Target, a DUF4833 domain-containing protein from Parapedobacter (possibly a single domain of it): MQCCSLVQPSIQKNLWQYTRLKGYMSFVLLFSALGLIAQESKFNKKVVVDQLPVPNEKKQLFYLQRDPDENTVIYQLNMTDSVIDPDEPINVYWIRYAEGGVRKDLNFIQRTMAYGISHKPLGNGSYELRLTAYKSRPLRLSYCDKSKKYVVYASIDNREAILDRIFVRIDGGSQFNPDIAYFELKGRDTATFAPVTERIKPD

Starting design, a 79-residue helical minibinder: MSRFRRRLRSVIEEAARRKFPSEDDQRRFRDELDEMADEGELEGVVSLLRQGEFGLDPAVLDALDRDLAEELREERRRR

Co-folded model of the target and the binder:
Amino acid sequence: MQCCSLVQPSIQKNLWQYTRLKGYMSFVLLFSALGLIAQESKFNKKVVVDQLPVPNEKKQLFYLQRDPDENTVIYQLNMTDSVIDPDEPINVYWIRYAEGGVRKDLNFIQRTMAYGISHKPLGNGSYELRLTAYKSRPLRLSYCDKSKKYVVYASIDNREAILDRIFVRIDGGSQFNPDIAYFELKGRDTATFAPVTERIKPD
Amino acid sequence: MSRFRRRLRSVIEEAARRKFPSEDDQRRFRDELDEMADEGELEGVVSLLRQGEFGLDPAVLDALDRDLAEELREERRRR
Repeated sequence: MQCCSLVQPSIQKNLWQYTRLKGYMSFVLLFSALGLIAQESKFNKKVVVDQLPVPNEKKQLFYLQRDPDENTVIYQLNMTDSVIDPDEPINVYWIRYAEGGVRKDLNFIQRTMAYGISHKPLGNGSYELRLTAYKSRPLRLSYCDKSKKYVVYASIDNREAILDRIFVRIDGGSQFNPDIAYFELKGRDTATFAPVTERIKPD
Repeated sequence: MSRFRRRLRSVIEEAARRKFPSEDDQRRFRDELDEMADEGELEGVVSLLRQGEFGLDPAVLDALDRDLAEELREERRRR
């Protein structure tokens, strides 16, 4: 029997072990909070999933996509005249590529249960960020002197990296209970800007 | 109102109270889940309540699952 000390550091255990029981909840919420259940037949129209669009929005920090869905969630720096909005430093919204590339706001469930992001000021203009669906992997919004812009830092493959993309690979299942094969964090090493990637299997 | 619908309403209200500090956010949460349930997405609503980290009593969630199963069986019999 494992001793009590293993229970107390459980908050700091490897995320994939704890998210195995709660990981389905996060990925289910990402899929189920799309708000398109009544239009599932339109959602399933034949799209070439190997060629998902690559967004390039003004002040874009990173984006999230789910195979086989071309609709994309943008995480955008909310900065006007060099001032980050302290109440909402990140704008989060859809580009609905399946609907002609229109911008759409998140609905309440999508924001609060799936694609939203919380923030906590760290001082000096930086923020700790936490994805609603993946709270145990903290992110950091900070100015990057090397690239001369704000970026989001994340741990990717045990390296500090600039986060560019989150991708969820779905191999089947239903809208509320998808069979998630993995999710993938893609970014750039902070020293070299070389690509780094981590795949996480929810099991 | 069926036993499932009564329990679902109660569980939605408790989840909203636990997760959202403002009454306005609680109302928006309840309204959106009620809309999903009215559109027939009962399994999705129950899945969200179990998996959404609301801190709900597991025994209450287990009872909700049992009531859902009975509700779905009754729907199949009516068809």

The site was largely hydrophobic. The target presented Phe108, Ile109, Thr112 and Met113 on a helix, and Phe176 on a loop. Binder residues Phe20, Asp25, Arg28, Phe29 and Glu32 gathered around Phe108, with Glu32 also hydrogen bonding to the backbone of Phe108 and Ile109. Elsewhere, the binder's Phe54 rested on Met113 and its Glu41 on Phe176, while its Glu53 formed a salt bridge with the target's Lys135. Nothing here was measured experimentally; all structures and effects on binding were computed predictions.

The first variant changed glutamate 41 to isoleucine and phenylalanine 54 to glutamate. Both were binder loop residues, lying against the target's Phe176 and Met113 respectively. As a result of the pair, much of the predicted affinity was lost, and the starting design remained the current lead. No reliable binding pose emerged. Putting a charge where a ring had covered a methionine was a plausible cause, but the two substitutions could not be judged separately.

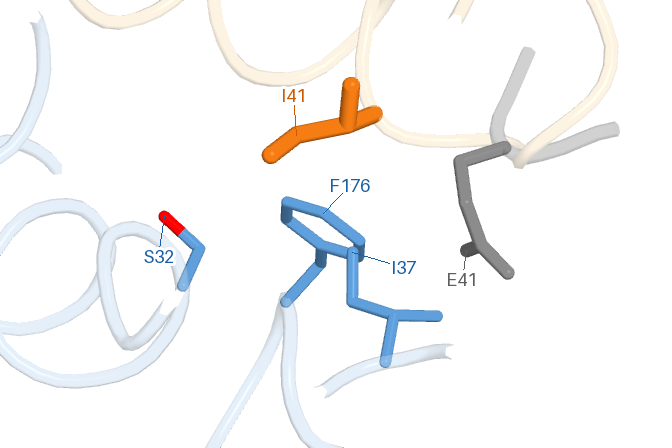
Glutamate 41 to isoleucine, overlaid on the earlier pose near target Ser32, Ile37 and Phe176, with the old side chain gray, the new one orange and target residues blue. Here and below, any dashes link polar atoms that lie close in one sampled model; the text goes by what most predictions agree on, which may be fewer bonds.

Next, methionine 36 was changed to isoleucine in the binder's second helix, where the methionine had only grazed the target's Phe176. Predicted affinity increased relative to the starting design, and this variant became the current lead. Ile36 made no persistent contact with the target, so contacts did not explain the gain. A shorter, less flexible hydrophobic side chain may have settled the binder's own packing.

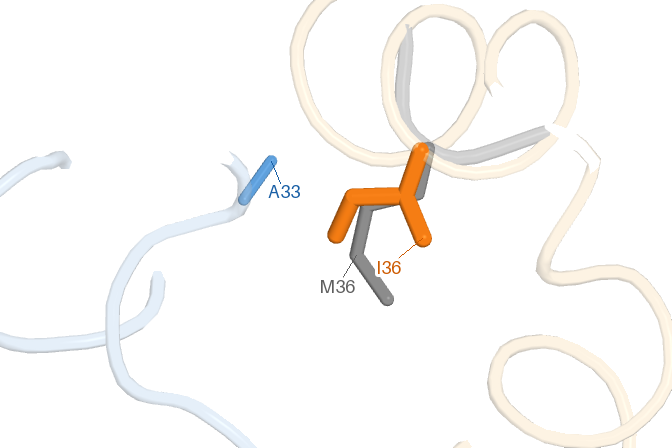
Methionine 36 to isoleucine near target Ala33, with the earlier binder overlaid on the new pose.

Arginine 28, also in the second helix, was then changed to isoleucine. It had lain against the target's Phe108. The change seemed to hurt predicted binding and was dropped. Ile28 still touched Phe108, but the binder shifted on the target. A long, flexible side chain can lay its carbons along a ring while keeping its charged tip in water, and a short, branched one probably could not do the same job.

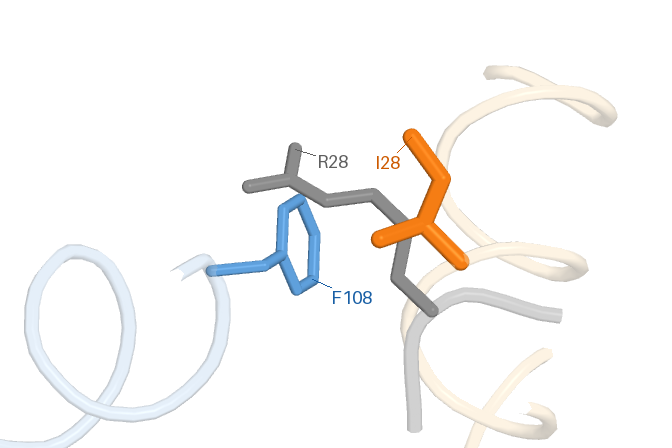
Arginine 28 to isoleucine beside target Phe108.

Another variant changed phenylalanine 20 to tryptophan, in the loop after the binder's first helix. The phenylalanine had touched the target's Phe108 and Thr112. With this substitution the model showed a gain in affinity, and Trp20 joined Ile36 in the current lead. The tryptophan kept the contact with Phe108 but not the one with Thr112, and the binder's Ile36 now packed against the target's Leu34. The broader ring may have covered Phe108 better, or it may have helped by seating the neighboring helix against Leu34.

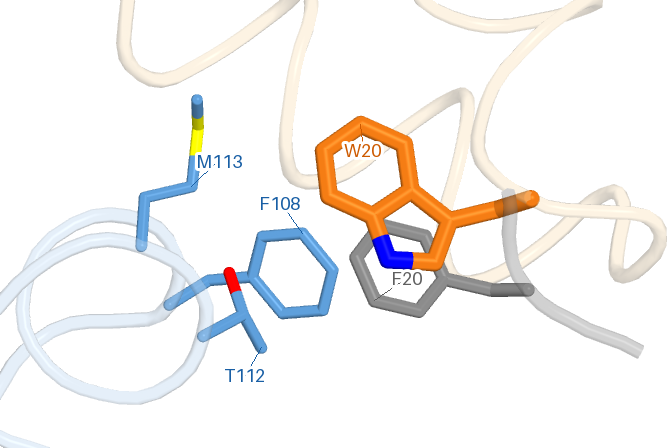
Phenylalanine 20 to tryptophan with target Phe108, Thr112 and Met113.

Arginine 28 to lysine was tried together with alanine 69 to proline. The arginine had touched the target's Phe108 while sitting close to the like charge of its Arg111; the alanine, in the fourth helix, had no lasting target contact. Computed affinity rose over that of the current lead, and both substitutions were carried forward. Lys28 stayed on Phe108 and, although still positive, no longer had the close approach to Arg111. Pro69 made no steady contact either. Lysine may have eased repulsion while keeping the reach that isoleucine lacked, but an effect of proline on the binder's shape was also possible, so neither could be given the credit.

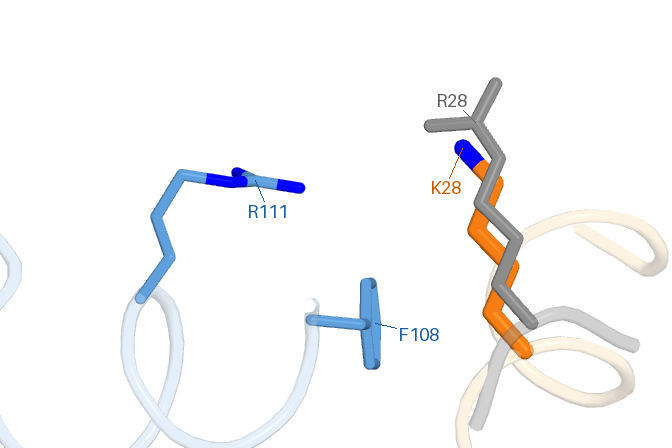
Arginine 28 to lysine with target Phe108 and Arg111.

The following variant changed glutamate 41 to asparagine and glutamine 51 to asparagine. Glu41 had rested on the target's Phe176, and Gln51, in the third helix, had brushed Phe27, Phe176 and Asn177. As a result of the pair, predicted affinity was neither gained nor lost, and the current lead was kept. In a shifted pose, Asn41 only skimmed Gln175, Asn51 hydrogen bonded to the backbone of Phe176, and the binder's Trp20 picked up Thr112. These new contacts may simply have offset the lost packing. An added hydrogen bond can also be worth little when it replaces one to water.

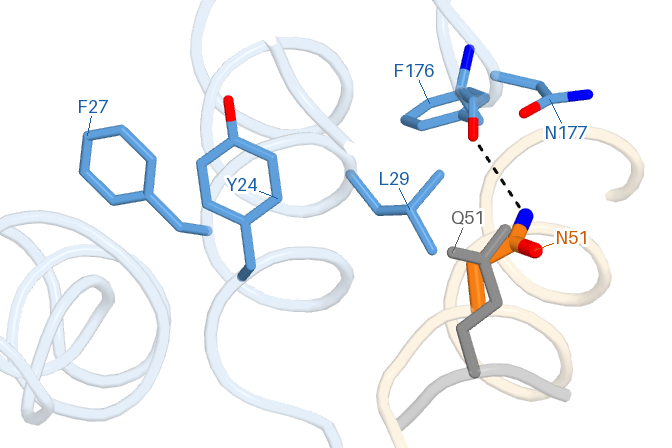
Glutamine 51 to asparagine among target Tyr24, Phe27, Leu29, Phe176 and Asn177.

Serine 47 to phenylalanine and leucine 48 to tryptophan altered adjacent positions in the third helix. Ser47 had hydrogen bonded to the backbone of the target's Phe176, and Leu48 had packed against Phe31, Ile109 and Met113. Modelled affinity fell far below that of the current lead, so neither substitution was kept. The pose moved, and Phe47, with no hydroxyl to make the bond, hardly reached Phe176. Trp48 touched Ala33 and Ile109 but gave up Phe31 and Met113. This face of the helix probably fitted too closely for two large rings, though either could have done most of the damage.

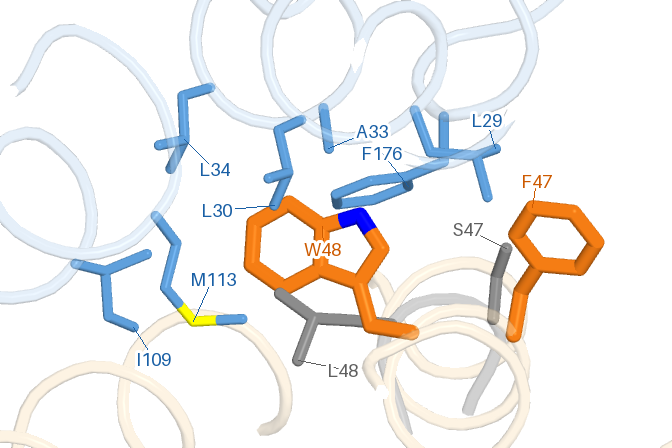
Serine 47 to phenylalanine and leucine 48 to tryptophan, with target residues including Ala33, Leu34, Ile109, Met113 and Phe176.

Phenylalanine 29 to glutamine was then combined with glutamate 43 to isoleucine. Phe29, in the second helix, had covered the target's Phe108 and Ile109, while Glu43, in the third, had lain against Phe176. The change seemed to hurt predicted binding badly and was discarded. The model could no longer place the binder with confidence. A polar amide was likely a poor replacement for a ring against two hydrophobic side chains, although the loss of Glu43 may have contributed too.

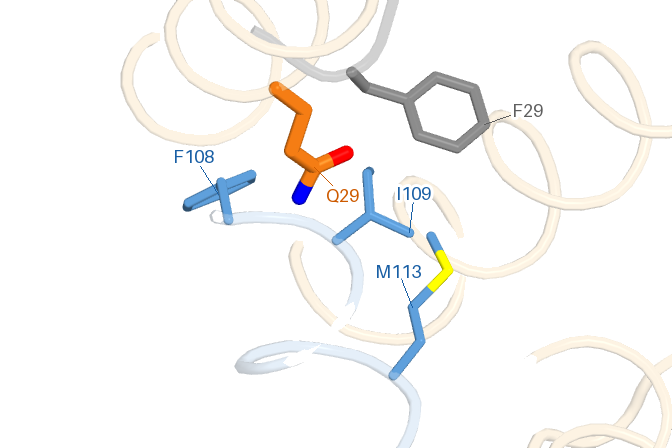
Phenylalanine 29 to glutamine with target Phe108, Ile109 and Met113.

Phenylalanine 54, the binder loop residue on the target's Met113, was changed on its own to asparagine. This cost a large amount of predicted affinity, and the current lead stood. Again there was no dependable pose. Losing this one ring was enough even without introducing a charge, which suggested that Met113 needed a sizeable, wholly nonpolar partner. It also made position 54 the stronger suspect in the first variant.

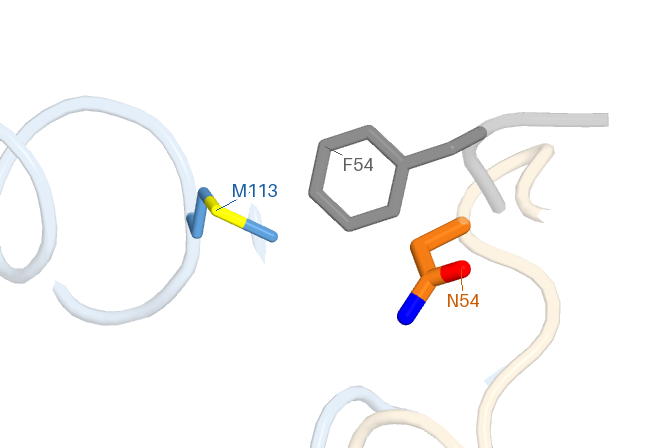
Phenylalanine 54 to asparagine near target Met113, overlaid on the earlier pose.

Glutamate 41 to asparagine was also tested alone, again replacing a side chain that packed against the target's Phe176. Predicted affinity was maintained relative to the current lead, and the substitution was not adopted. The binder shifted, leaving Asn41 in light contact with Gln175 and Phe176. Neither the glutamate's charge nor its packing appeared essential. Since the result matched the earlier pairing with Asn51, that substitution had evidently added little as well.

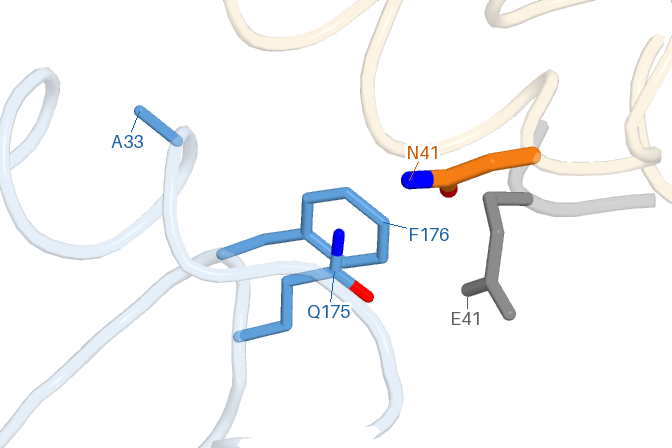
Glutamate 41 to asparagine with target Ala33, Gln175 and Phe176.

Glutamate 32 to glutamine exchanged an acid for an amide of nearly the same shape in the second helix. Glu32 had touched the target's Asn107, Phe108 and Ile109 and hydrogen bonded to the backbone of the latter two. The change seemed to do great harm to modelled binding and was rejected. In the shifted pose, Gln32 kept Asn107, Ile109 and the bond to Ile109, but lost both its packing and its bond with Phe108. Those backbone groups lay at the start of a target helix, where amide hydrogens are exposed and negative charge is favorable. The carboxylate probably capped that helix in a way a neutral amide could only partly imitate.

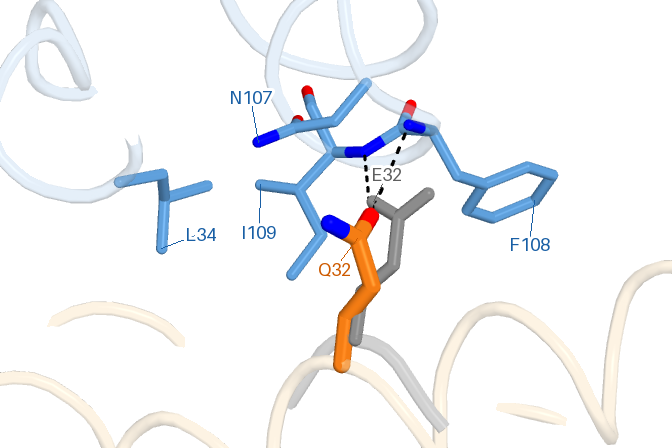
Glutamate 32 to glutamine with target Leu34, Asn107, Phe108 and Ile109.

Isoleucine 12, a residue of the first helix with no regular target contact, was changed to alanine. Predicted affinity was neither gained nor lost as a result, and the current lead kept its isoleucine. Ala12 also stayed clear of the target, yet the pose shifted and the binder's Ser47 lost its hydrogen bond to the backbone of Phe176. That bond therefore looked dispensable, making bulk the likelier problem in the variant with Phe47 and Trp48.

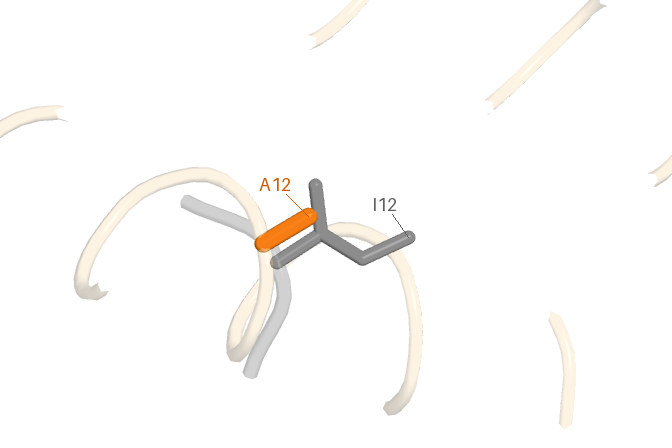
Isoleucine 12 to alanine, with no target residue near enough to be drawn.

Glutamine 51 to asparagine was next paired with leucine 72 to glutamate. Gln51 had lightly touched the target's Phe27, Phe176 and Asn177, while Leu72, in the fourth helix, had no stable contact with it. Computed affinity decreased sharply against the current lead, and both were set aside. The binder took a different pose, with Asn51 grazing Ala133 and Glu72 grazing Gln175. Because Asn51 had been tolerated in another pairing, suspicion fell on Glu72, whose charge may have disturbed the binder's hydrophobic core. It was not tested alone.

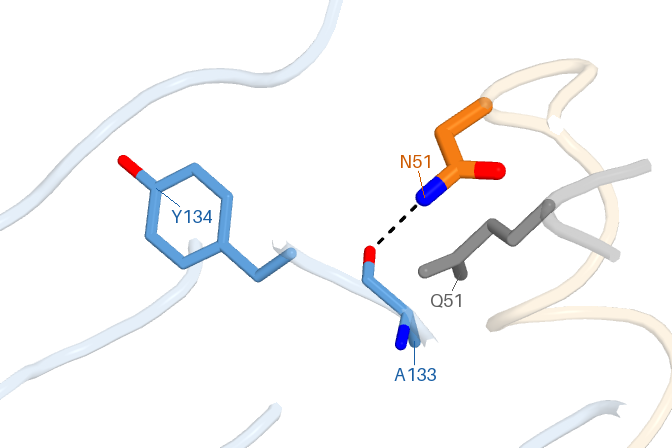
Glutamine 51 to asparagine with target Ala133 and Tyr134, with the earlier binder overlaid on the new pose.

Phenylalanine 54 to tyrosine added a hydroxyl to the ring that lay on the target's Met113. The change seemed to weaken predicted binding greatly, and Phe54 was retained. Tyr54 still packed on Met113, though in a shifted pose, so the contacts alone did not account for so large a loss. The hydroxyl may have lacked room or a polar partner. Together with the glutamate and asparagine results, this suggested that the position tolerated polar groups poorly, even on an aromatic ring.

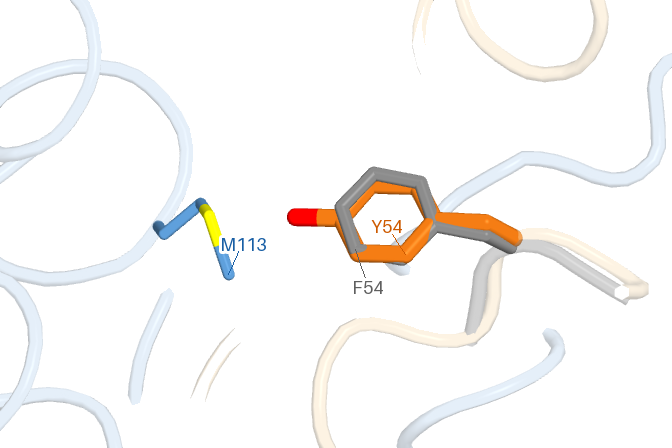
Phenylalanine 54 to tyrosine beside target Met113, with the earlier binder overlaid on the new pose.

Glycine 44, in the third helix and only just in contact with the target's Phe176, was changed to phenylalanine. Much predicted affinity was lost as a result, and the current lead was unchanged. The binder adopted a different pose, in which Phe44 packed against the target's Arg66, Ala114, Tyr115, Val168, Ile170 and Ile180. Glycine had probably allowed the helix to approach the target closely, leaving no space for a ring. The extensive new packing evidently did not make up for leaving the original arrangement.

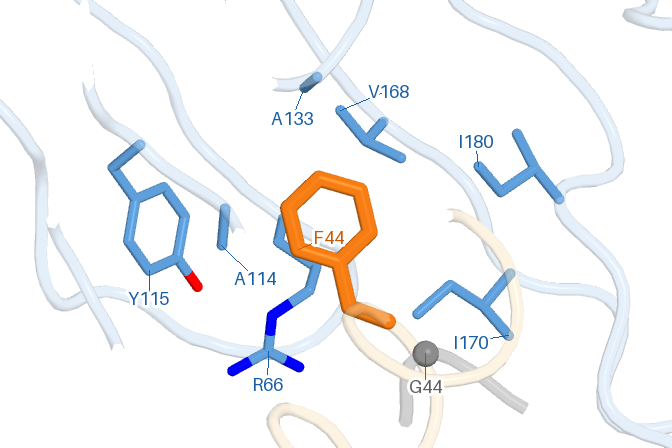
Glycine 44 to phenylalanine among target residues including Arg66, Tyr115, Val168, Ile170 and Ile180, with the earlier binder overlaid on the new pose.

The best design overall carried phenylalanine 20 to tryptophan, arginine 28 to lysine, methionine 36 to isoleucine and alanine 69 to proline. It was predicted to bind far better than the starting design, with a confidently modelled interface.

Final design: MSRFRRRLRSVIEEAARRKWPSEDDQRKFRDELDEIADEGELEGVVSLLRQGEFGLDPAVLDALDRDLPEELREERRRR

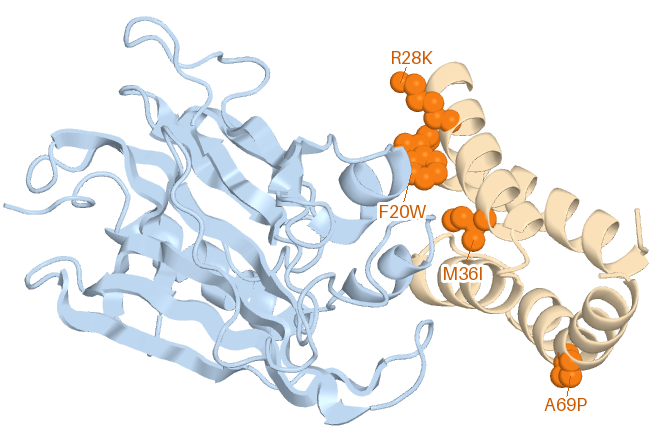
The whole final complex, with the target pale blue, the binder pale orange and the side chains that differ from the start as orange spheres.

The predictions favored a binder that covered the target's Phe108, Ile109 and Met113 with nonpolar surface and offered a carboxylate to the start of their helix. The clearest preferences were for glutamate at binder position 32, where even glutamine fell well short, and phenylalanine at 54. Around Phe108, they favored tryptophan at 20 and a long, flexible side chain at 28, with lysine appearing in the best design. Phe29 on Phe108 and Ile109, and Leu48 on Phe31, Ile109 and Met113, also looked worth keeping, although each was changed only alongside another residue. Isoleucine was preferred to methionine at 36 and ended up against the target's Leu34.

Near the target's Phe176, the predictions favored glycine at binder position 44 and tolerated asparagine at 41 and 51. They argued against large rings on that face of the third helix, polar groups at 54, a neutral amide at 32 and a short, branched side chain at 28. More tentatively, they disfavored replacing Phe29 or Leu72 with polar or charged residues. The predicted gains came from modest substitutions that left the existing anchors in place.